User: The target is an ASCH domain-containing protein from the Terrabacteria group.

Target sequence: MIISERTAQFGWEDDDGRGMRIIRMIMDGSKTATCSPMFSYTEDELAEIYANKDQIVTVIDKDERPWCNIRMLDVFETPFGDPDPRLVSGEGAGEDAEKFRQDHRLEWKDWFEEQGYALTEQMMLVAEVFELVEVAE

Starting nanobody, numbered sequentially along the chain: EVQLLESGGGLVQPGGSLRLSCAASGRTIRYDSMAWFRQAPGKERELVSEITPDGSTNYADSVKGRFTISRDNSKNTLYLQMNSLKPEDTAVYYCNARRLVGHHIFEYWGQGTLVTVSS

Expert: All structures and binding outcomes here are predictions, with no measurements behind them.

User: The first round is Ile105Leu, in the binder's CDR3. What happens?

Expert: Ile105 rests against the target's Gln9. Predicted affinity is about the same, so the starting design remains the running best. Leucine only grazes the target's Gln9 and Glu64, suggesting that close packing here matters little.

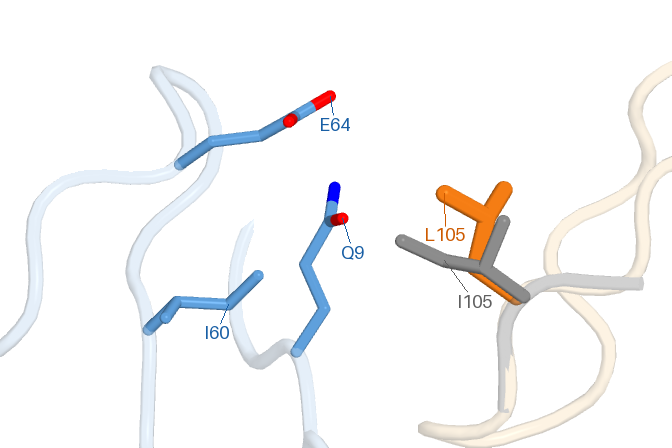
Ile105Leu near the target's Gln9, Ile60 and Glu64, with the old side chain gray, the new one orange and target residues blue. The close-ups each come from a single predicted structure, whose polar contacts are dashed; only those that persist from model to model count as bonds in the text.

User: What about Phe106Pro, next door?

Expert: Phe106 lies against the target's Tyr41, Glu45, Glu48 and Ile49. The predicted effect is negative, and phenylalanine stays. Proline reaches only Glu45, and the hydrogen bonds of the binder's His103 rearrange. Proline's small ring probably cannot cover the surface that the aromatic ring does.

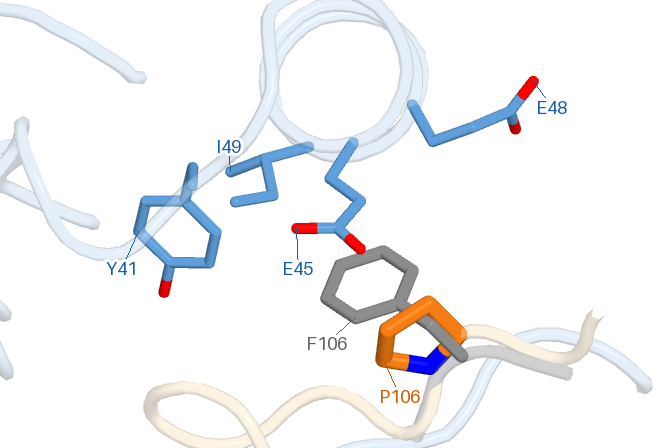
Phe106Pro with the target's Tyr41, Glu45, Glu48 and Ile49.

User: How does Ser33Thr in CDR1 fare?

Expert: Ser33 has no lasting contact with the target. The calculation is essentially indifferent, so serine is retained. Threonine makes no steady contact either, which likely leaves its extra methyl group with nothing to contribute.

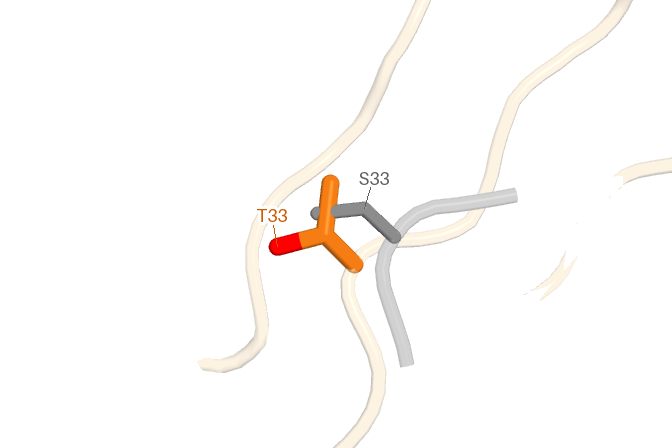
Ser33Thr, with no target residue near enough to draw.

User: And His103Asn in CDR3?

Expert: His103 packs against the target's Ala8, Phe10 and Thr34, hydrogen-bonds to Glu128, and pairs backbone to backbone with Gln9. The change is favored by the calculation and becomes the running best.

Asparagine keeps the backbone pairing and the Phe10 contact. It gives up Glu128 but adds hydrogen bonds to Thr34 and the Gln9 backbone. The binder's His104 also leaves the target's Tyr41, packing on Ala8 and bonding to the Thr7 backbone. A compact amide, able to both donate and accept hydrogen bonds, probably seats the loop better along this target strand.

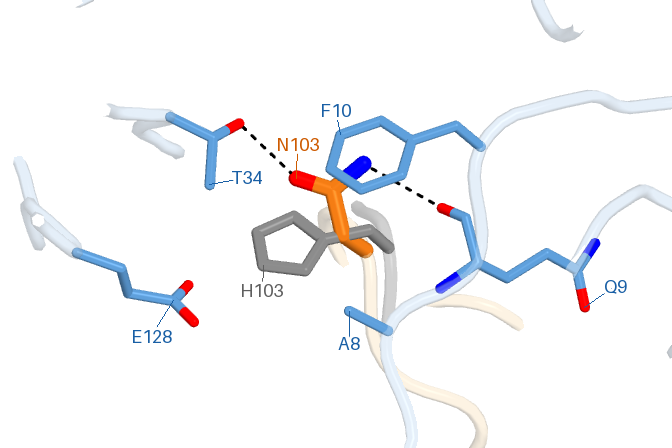
His103Asn with the target's Ala8, Gln9, Phe10, Thr34 and Glu128.

User: With Asn103 in place, what does Val101Ser do?

Expert: Val101, also in CDR3, sits against the target's Ser40 and Tyr41. Predicted affinity hardly moves, and valine stays. Serine still touches Tyr41 and hydrogen-bonds to the target's Glu45, while the binder's Phe106 loses its Tyr41 contact. The polar gain may simply offset the lost packing.

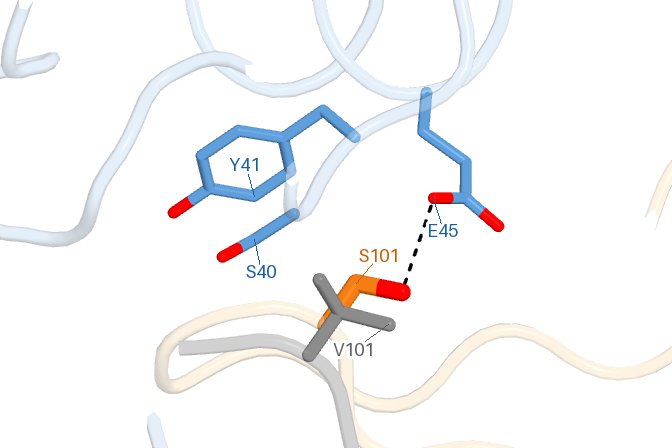
Val101Ser with the target's Ser40, Tyr41 and Glu45.

User: Next is Arg99Phe, in the same loop.

Expert: Arg99 only brushes the target's Ser40. The result is a better predicted binder, so Phe99 joins Asn103 in the running best. Phenylalanine has no steady target contact. Meanwhile, the binder's Tyr31 stops packing on the target's Gln115, and the binder's Asp54 comes near the like-charged target Glu13. These contacts do not explain the gain; an effect on the loop's own shape is one possibility.

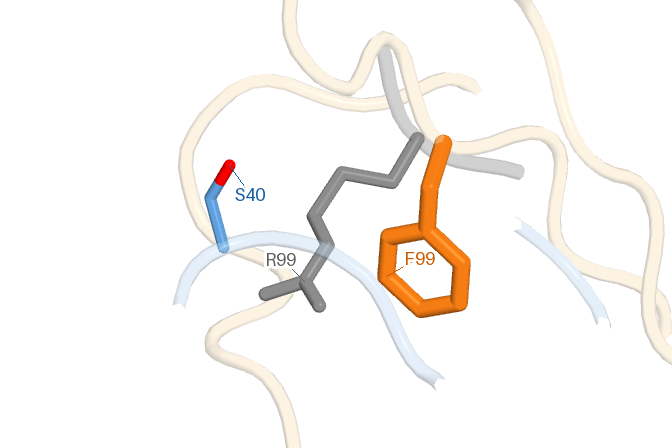
Arg99Phe near the target's Ser40.

User: What comes of Asp54Gln in CDR2?

Expert: Asp54 packs against the target's Glu13, placing negative charges close together. The predicted effect is roughly neutral, and the change is not carried forward. Glutamine keeps the packing without the charge, and the binder's Arg30 gains a salt bridge to the target's Glu114. The repulsion apparently costs little, perhaps because water screens it.

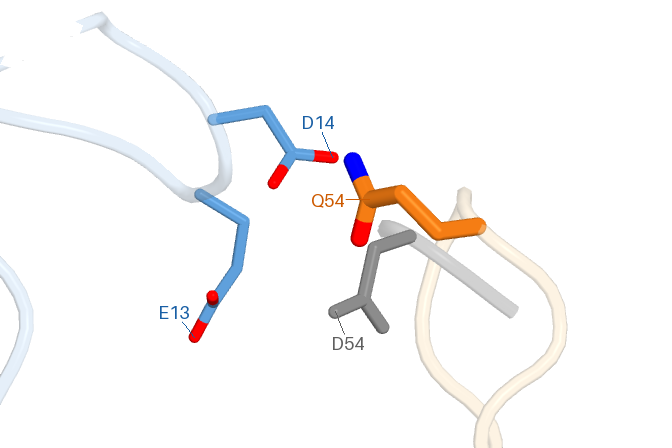
Asp54Gln with the target's Glu13 and Asp14, the old binder superimposed on the new pose.

User: How about Phe106Val?

Expert: The binder's Phe106 still spans the target's Tyr41, Glu45, Glu48 and Ile49. Valine is computed to be unfavorable and is dropped. Like proline, it touches only Glu45. Being hydrophobic seems insufficient without the reach to meet Tyr41 and Ile49.

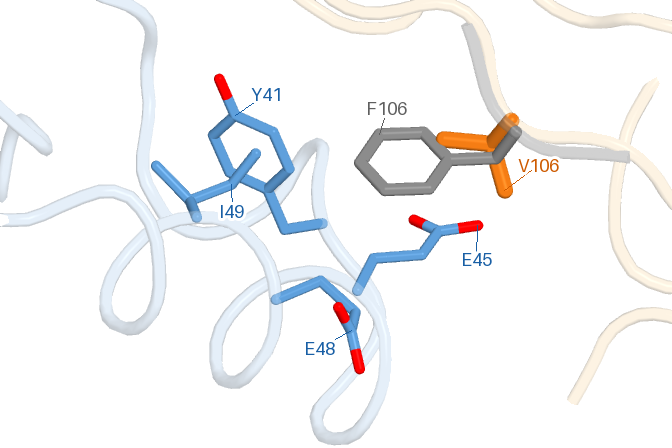
Phe106Val with the target's Tyr41, Glu45, Glu48 and Ile49.

User: What does Gly102Phe do in CDR3?

Expert: Gly102 makes only glancing contact with the target's Ser36 and Tyr41. Predicted affinity is comparable, so glycine remains. The new ring packs against the target's Ser36, Pro37, Ser40, Trp108 and Trp111. However, the binder's Asn103 loses hydrogen bonds to the target's Thr34 and Gln9 backbone, and the binder's His104 loses its bond to the Thr7 backbone. The added packing and lost bonds plausibly cancel.

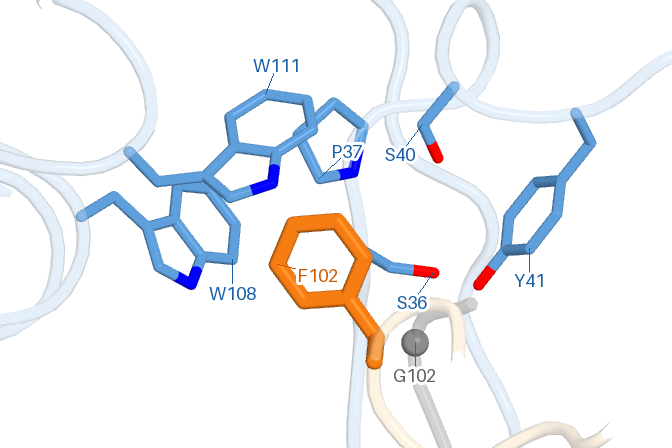
Gly102Phe with the target's Ser36, Pro37, Ser40, Tyr41, Trp108 and Trp111.

User: And Val101Gln?

Expert: Valine here contacts the target's Ser40 and Tyr41. The calculation disfavors the change, leaving the running best as it is. Glutamine keeps those contacts and adds a hydrogen bond to Tyr41 through its backbone. But the binder's Arg27 loses its links to the target's Glu45 and Ser40, and the binder's Asn103 loses a bond to the Gln9 backbone. The longer side chain may push these neighbors out of position.

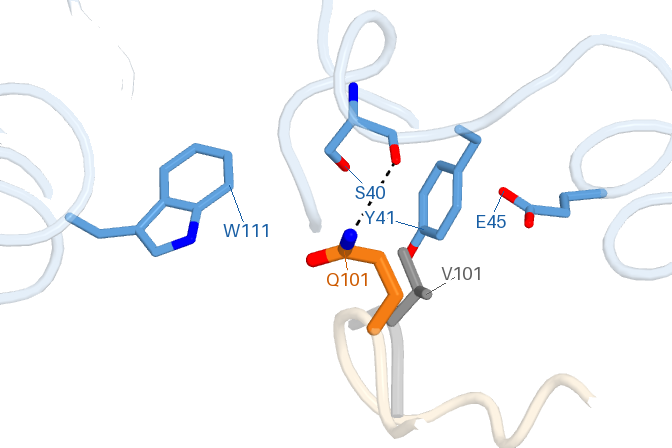
Val101Gln with the target's Ser40, Tyr41, Glu45 and Trp111.

User: What happens with Leu100Pro?

Expert: Leu100, in CDR3, leans on the target's Gln9. Predicted affinity is lower, so leucine is kept. Proline scarcely reaches Gln9, and although the binder's Ile105 now packs there, its His104 comes off the target's Ala8. Lost reach and a more constrained backbone could both contribute.

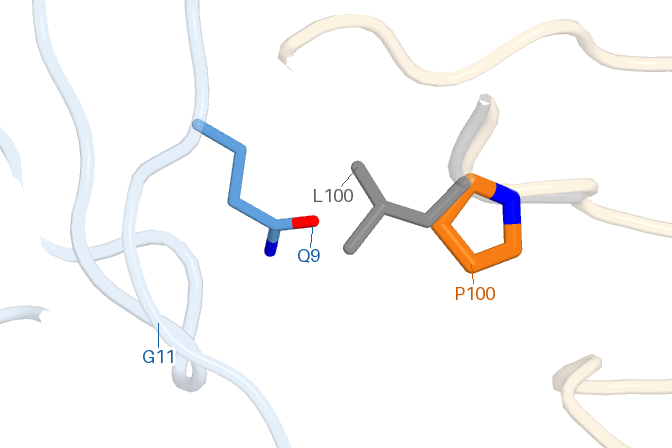
Leu100Pro with the target's Gln9 and Gly11.

User: Now Arg27His, in CDR1?

Expert: Arg27 forms a salt bridge with the target's Glu45 and a hydrogen bond to the Ser40 backbone. The predicted effect is strongly negative, and arginine stays. Histidine holds no steady contact, and the binder's Asn103 and His104 also lose hydrogen bonds to the target's Thr7, Gln9 and Thr34. Shorter and mostly uncharged, histidine probably cannot replace an anchor that also helps position CDR3.

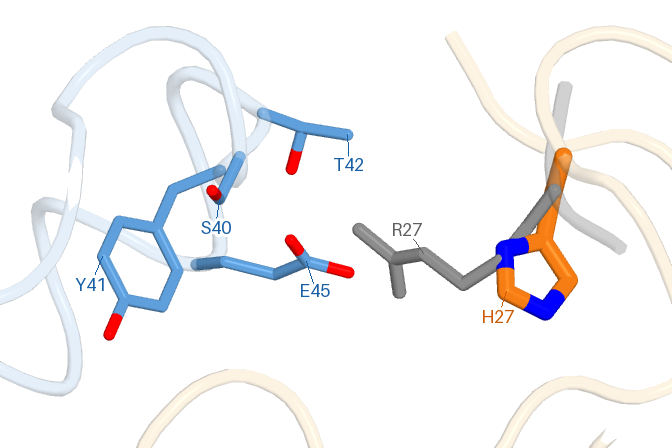
Arg27His with the target's Ser40, Tyr41, Thr42 and Glu45.

User: What about Phe106Gly?

Expert: The ring of Phe106 covers the target's Tyr41, Glu45, Glu48 and Ile49. This variant is a much poorer predicted binder and is set aside. The nanobody takes a different pose, with glycine just skimming the target's Glu107. That suggests the ring helps fix the whole binding orientation.

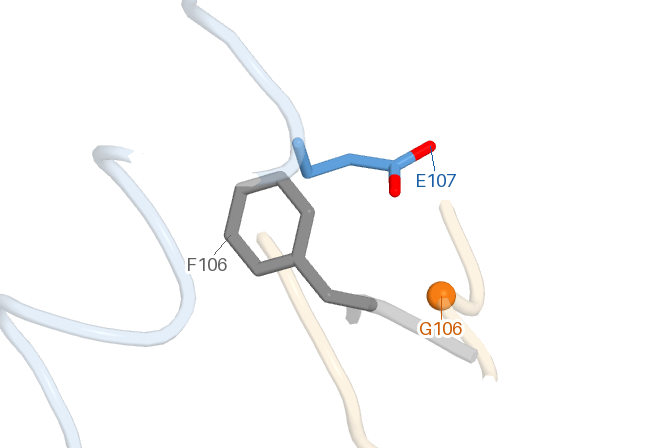
Phe106Gly with the target's Glu107, the old binder superimposed on the new pose.

User: How does Val101Trp compare?

Expert: Val101 again starts against the target's Ser40 and Tyr41. Tryptophan is computed to be unfavorable, so valine remains. The new residue packs on and hydrogen-bonds to both, and reaches the target's Trp111. Yet the binder's Arg27 loses its bond to the Ser40 backbone, and its Asn103 loses one to the Gln9 backbone. Glutamine disrupts these same bonds while serine spares them, so size is the likely problem.

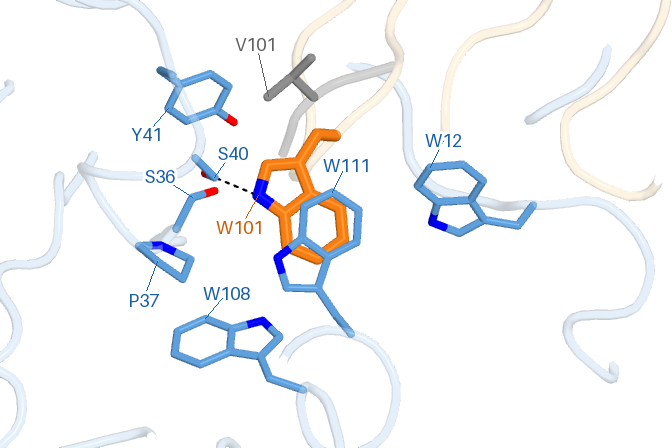
Val101Trp with nearby target residues, including Ser40, Tyr41, Trp108 and Trp111.

User: And Phe106Lys?

Expert: Phenylalanine meets the target's acidic Glu45 and Glu48 as well as Tyr41 and Ile49. Predicted affinity is far lower, and the change is discarded. No reliable pose emerges, so lysine's contacts cannot be described. Presumably a positive charge near the glutamates is no substitute for broad nonpolar packing.

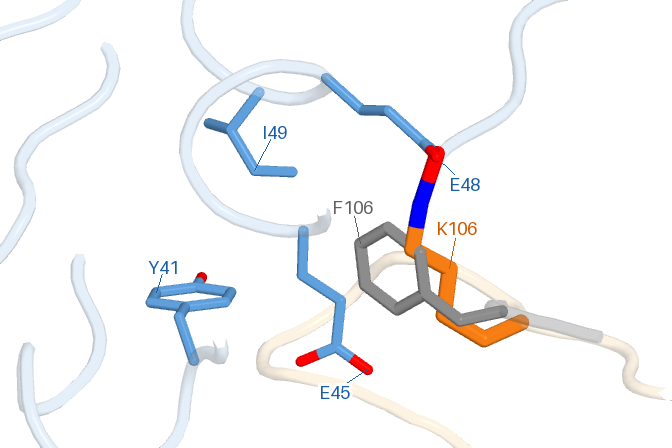
Phe106Lys with the target's Tyr41, Glu45, Glu48 and Ile49.

User: What does Thr52Asn do in CDR2?

Expert: Thr52 makes no persistent target contact. The predicted effect is negligible, and threonine stays. Asparagine also remains off the target. A salt bridge appears between the binder's Arg30 and the target's Glu114, again without a clear computed benefit.

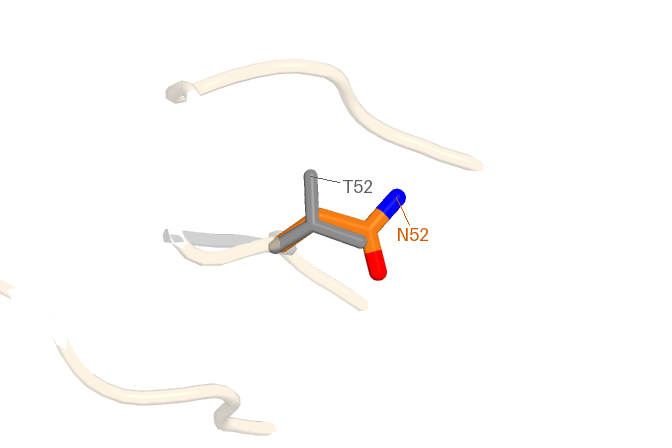
Thr52Asn, with no target residue near enough to draw.

User: Which design is best overall, and what does this target want from a binder?

Expert: The best carries Arg99Phe/His103Asn. It is a far better predicted binder than the start, with a confidently modelled interface.

Final sequence: EVQLLESGGGLVQPGGSLRLSCAASGRTIRYDSMAWFRQAPGKERELVSEITPDGSTNYADSVKGRFTISRDNSKNTLYLQMNSLKPEDTAVYYCNARFLVGNHIFEYWGQGTLVTVSS

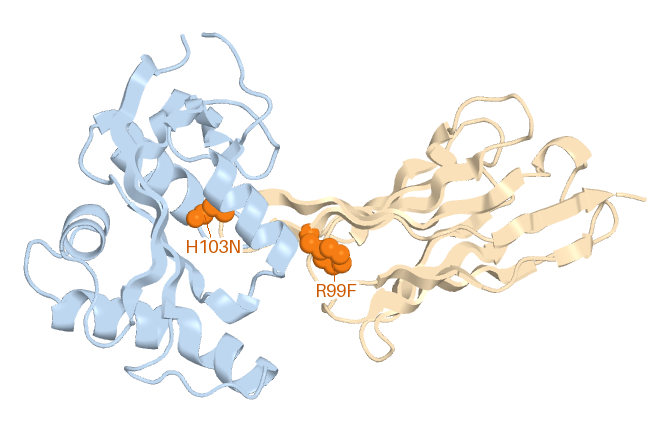
The final complex, with the target pale blue, the binder pale orange and side chains that differ from the start as orange spheres.

The predictions favor a large aromatic side chain at binder position 106, covering the target's Tyr41, Glu45, Glu48 and Ile49, and a long, positive arginine at 27, reaching Glu45 and Ser40. At 103 they favor a compact amide that hydrogen-bonds to the target's Gln9 and Thr34. Position 101 suits a small residue, 100 prefers leucine to proline, and 99 prefers phenylalanine to arginine for reasons that remain unclear.

The binder's Arg98, His104 and Tyr108 engage the target's Glu64, Glu128 and Glu45, respectively, though their importance is untested. The changes tried at binder positions 33, 52, 54, 102 and 105 make little predicted difference.

The calculations argue against small or charged replacements for the binder's Phe106, histidine at 27 and bulk at 101. Extra contacts bring no predicted gain here when they come at the cost of the hydrogen bonds made by the binder's Arg27 or Asn103.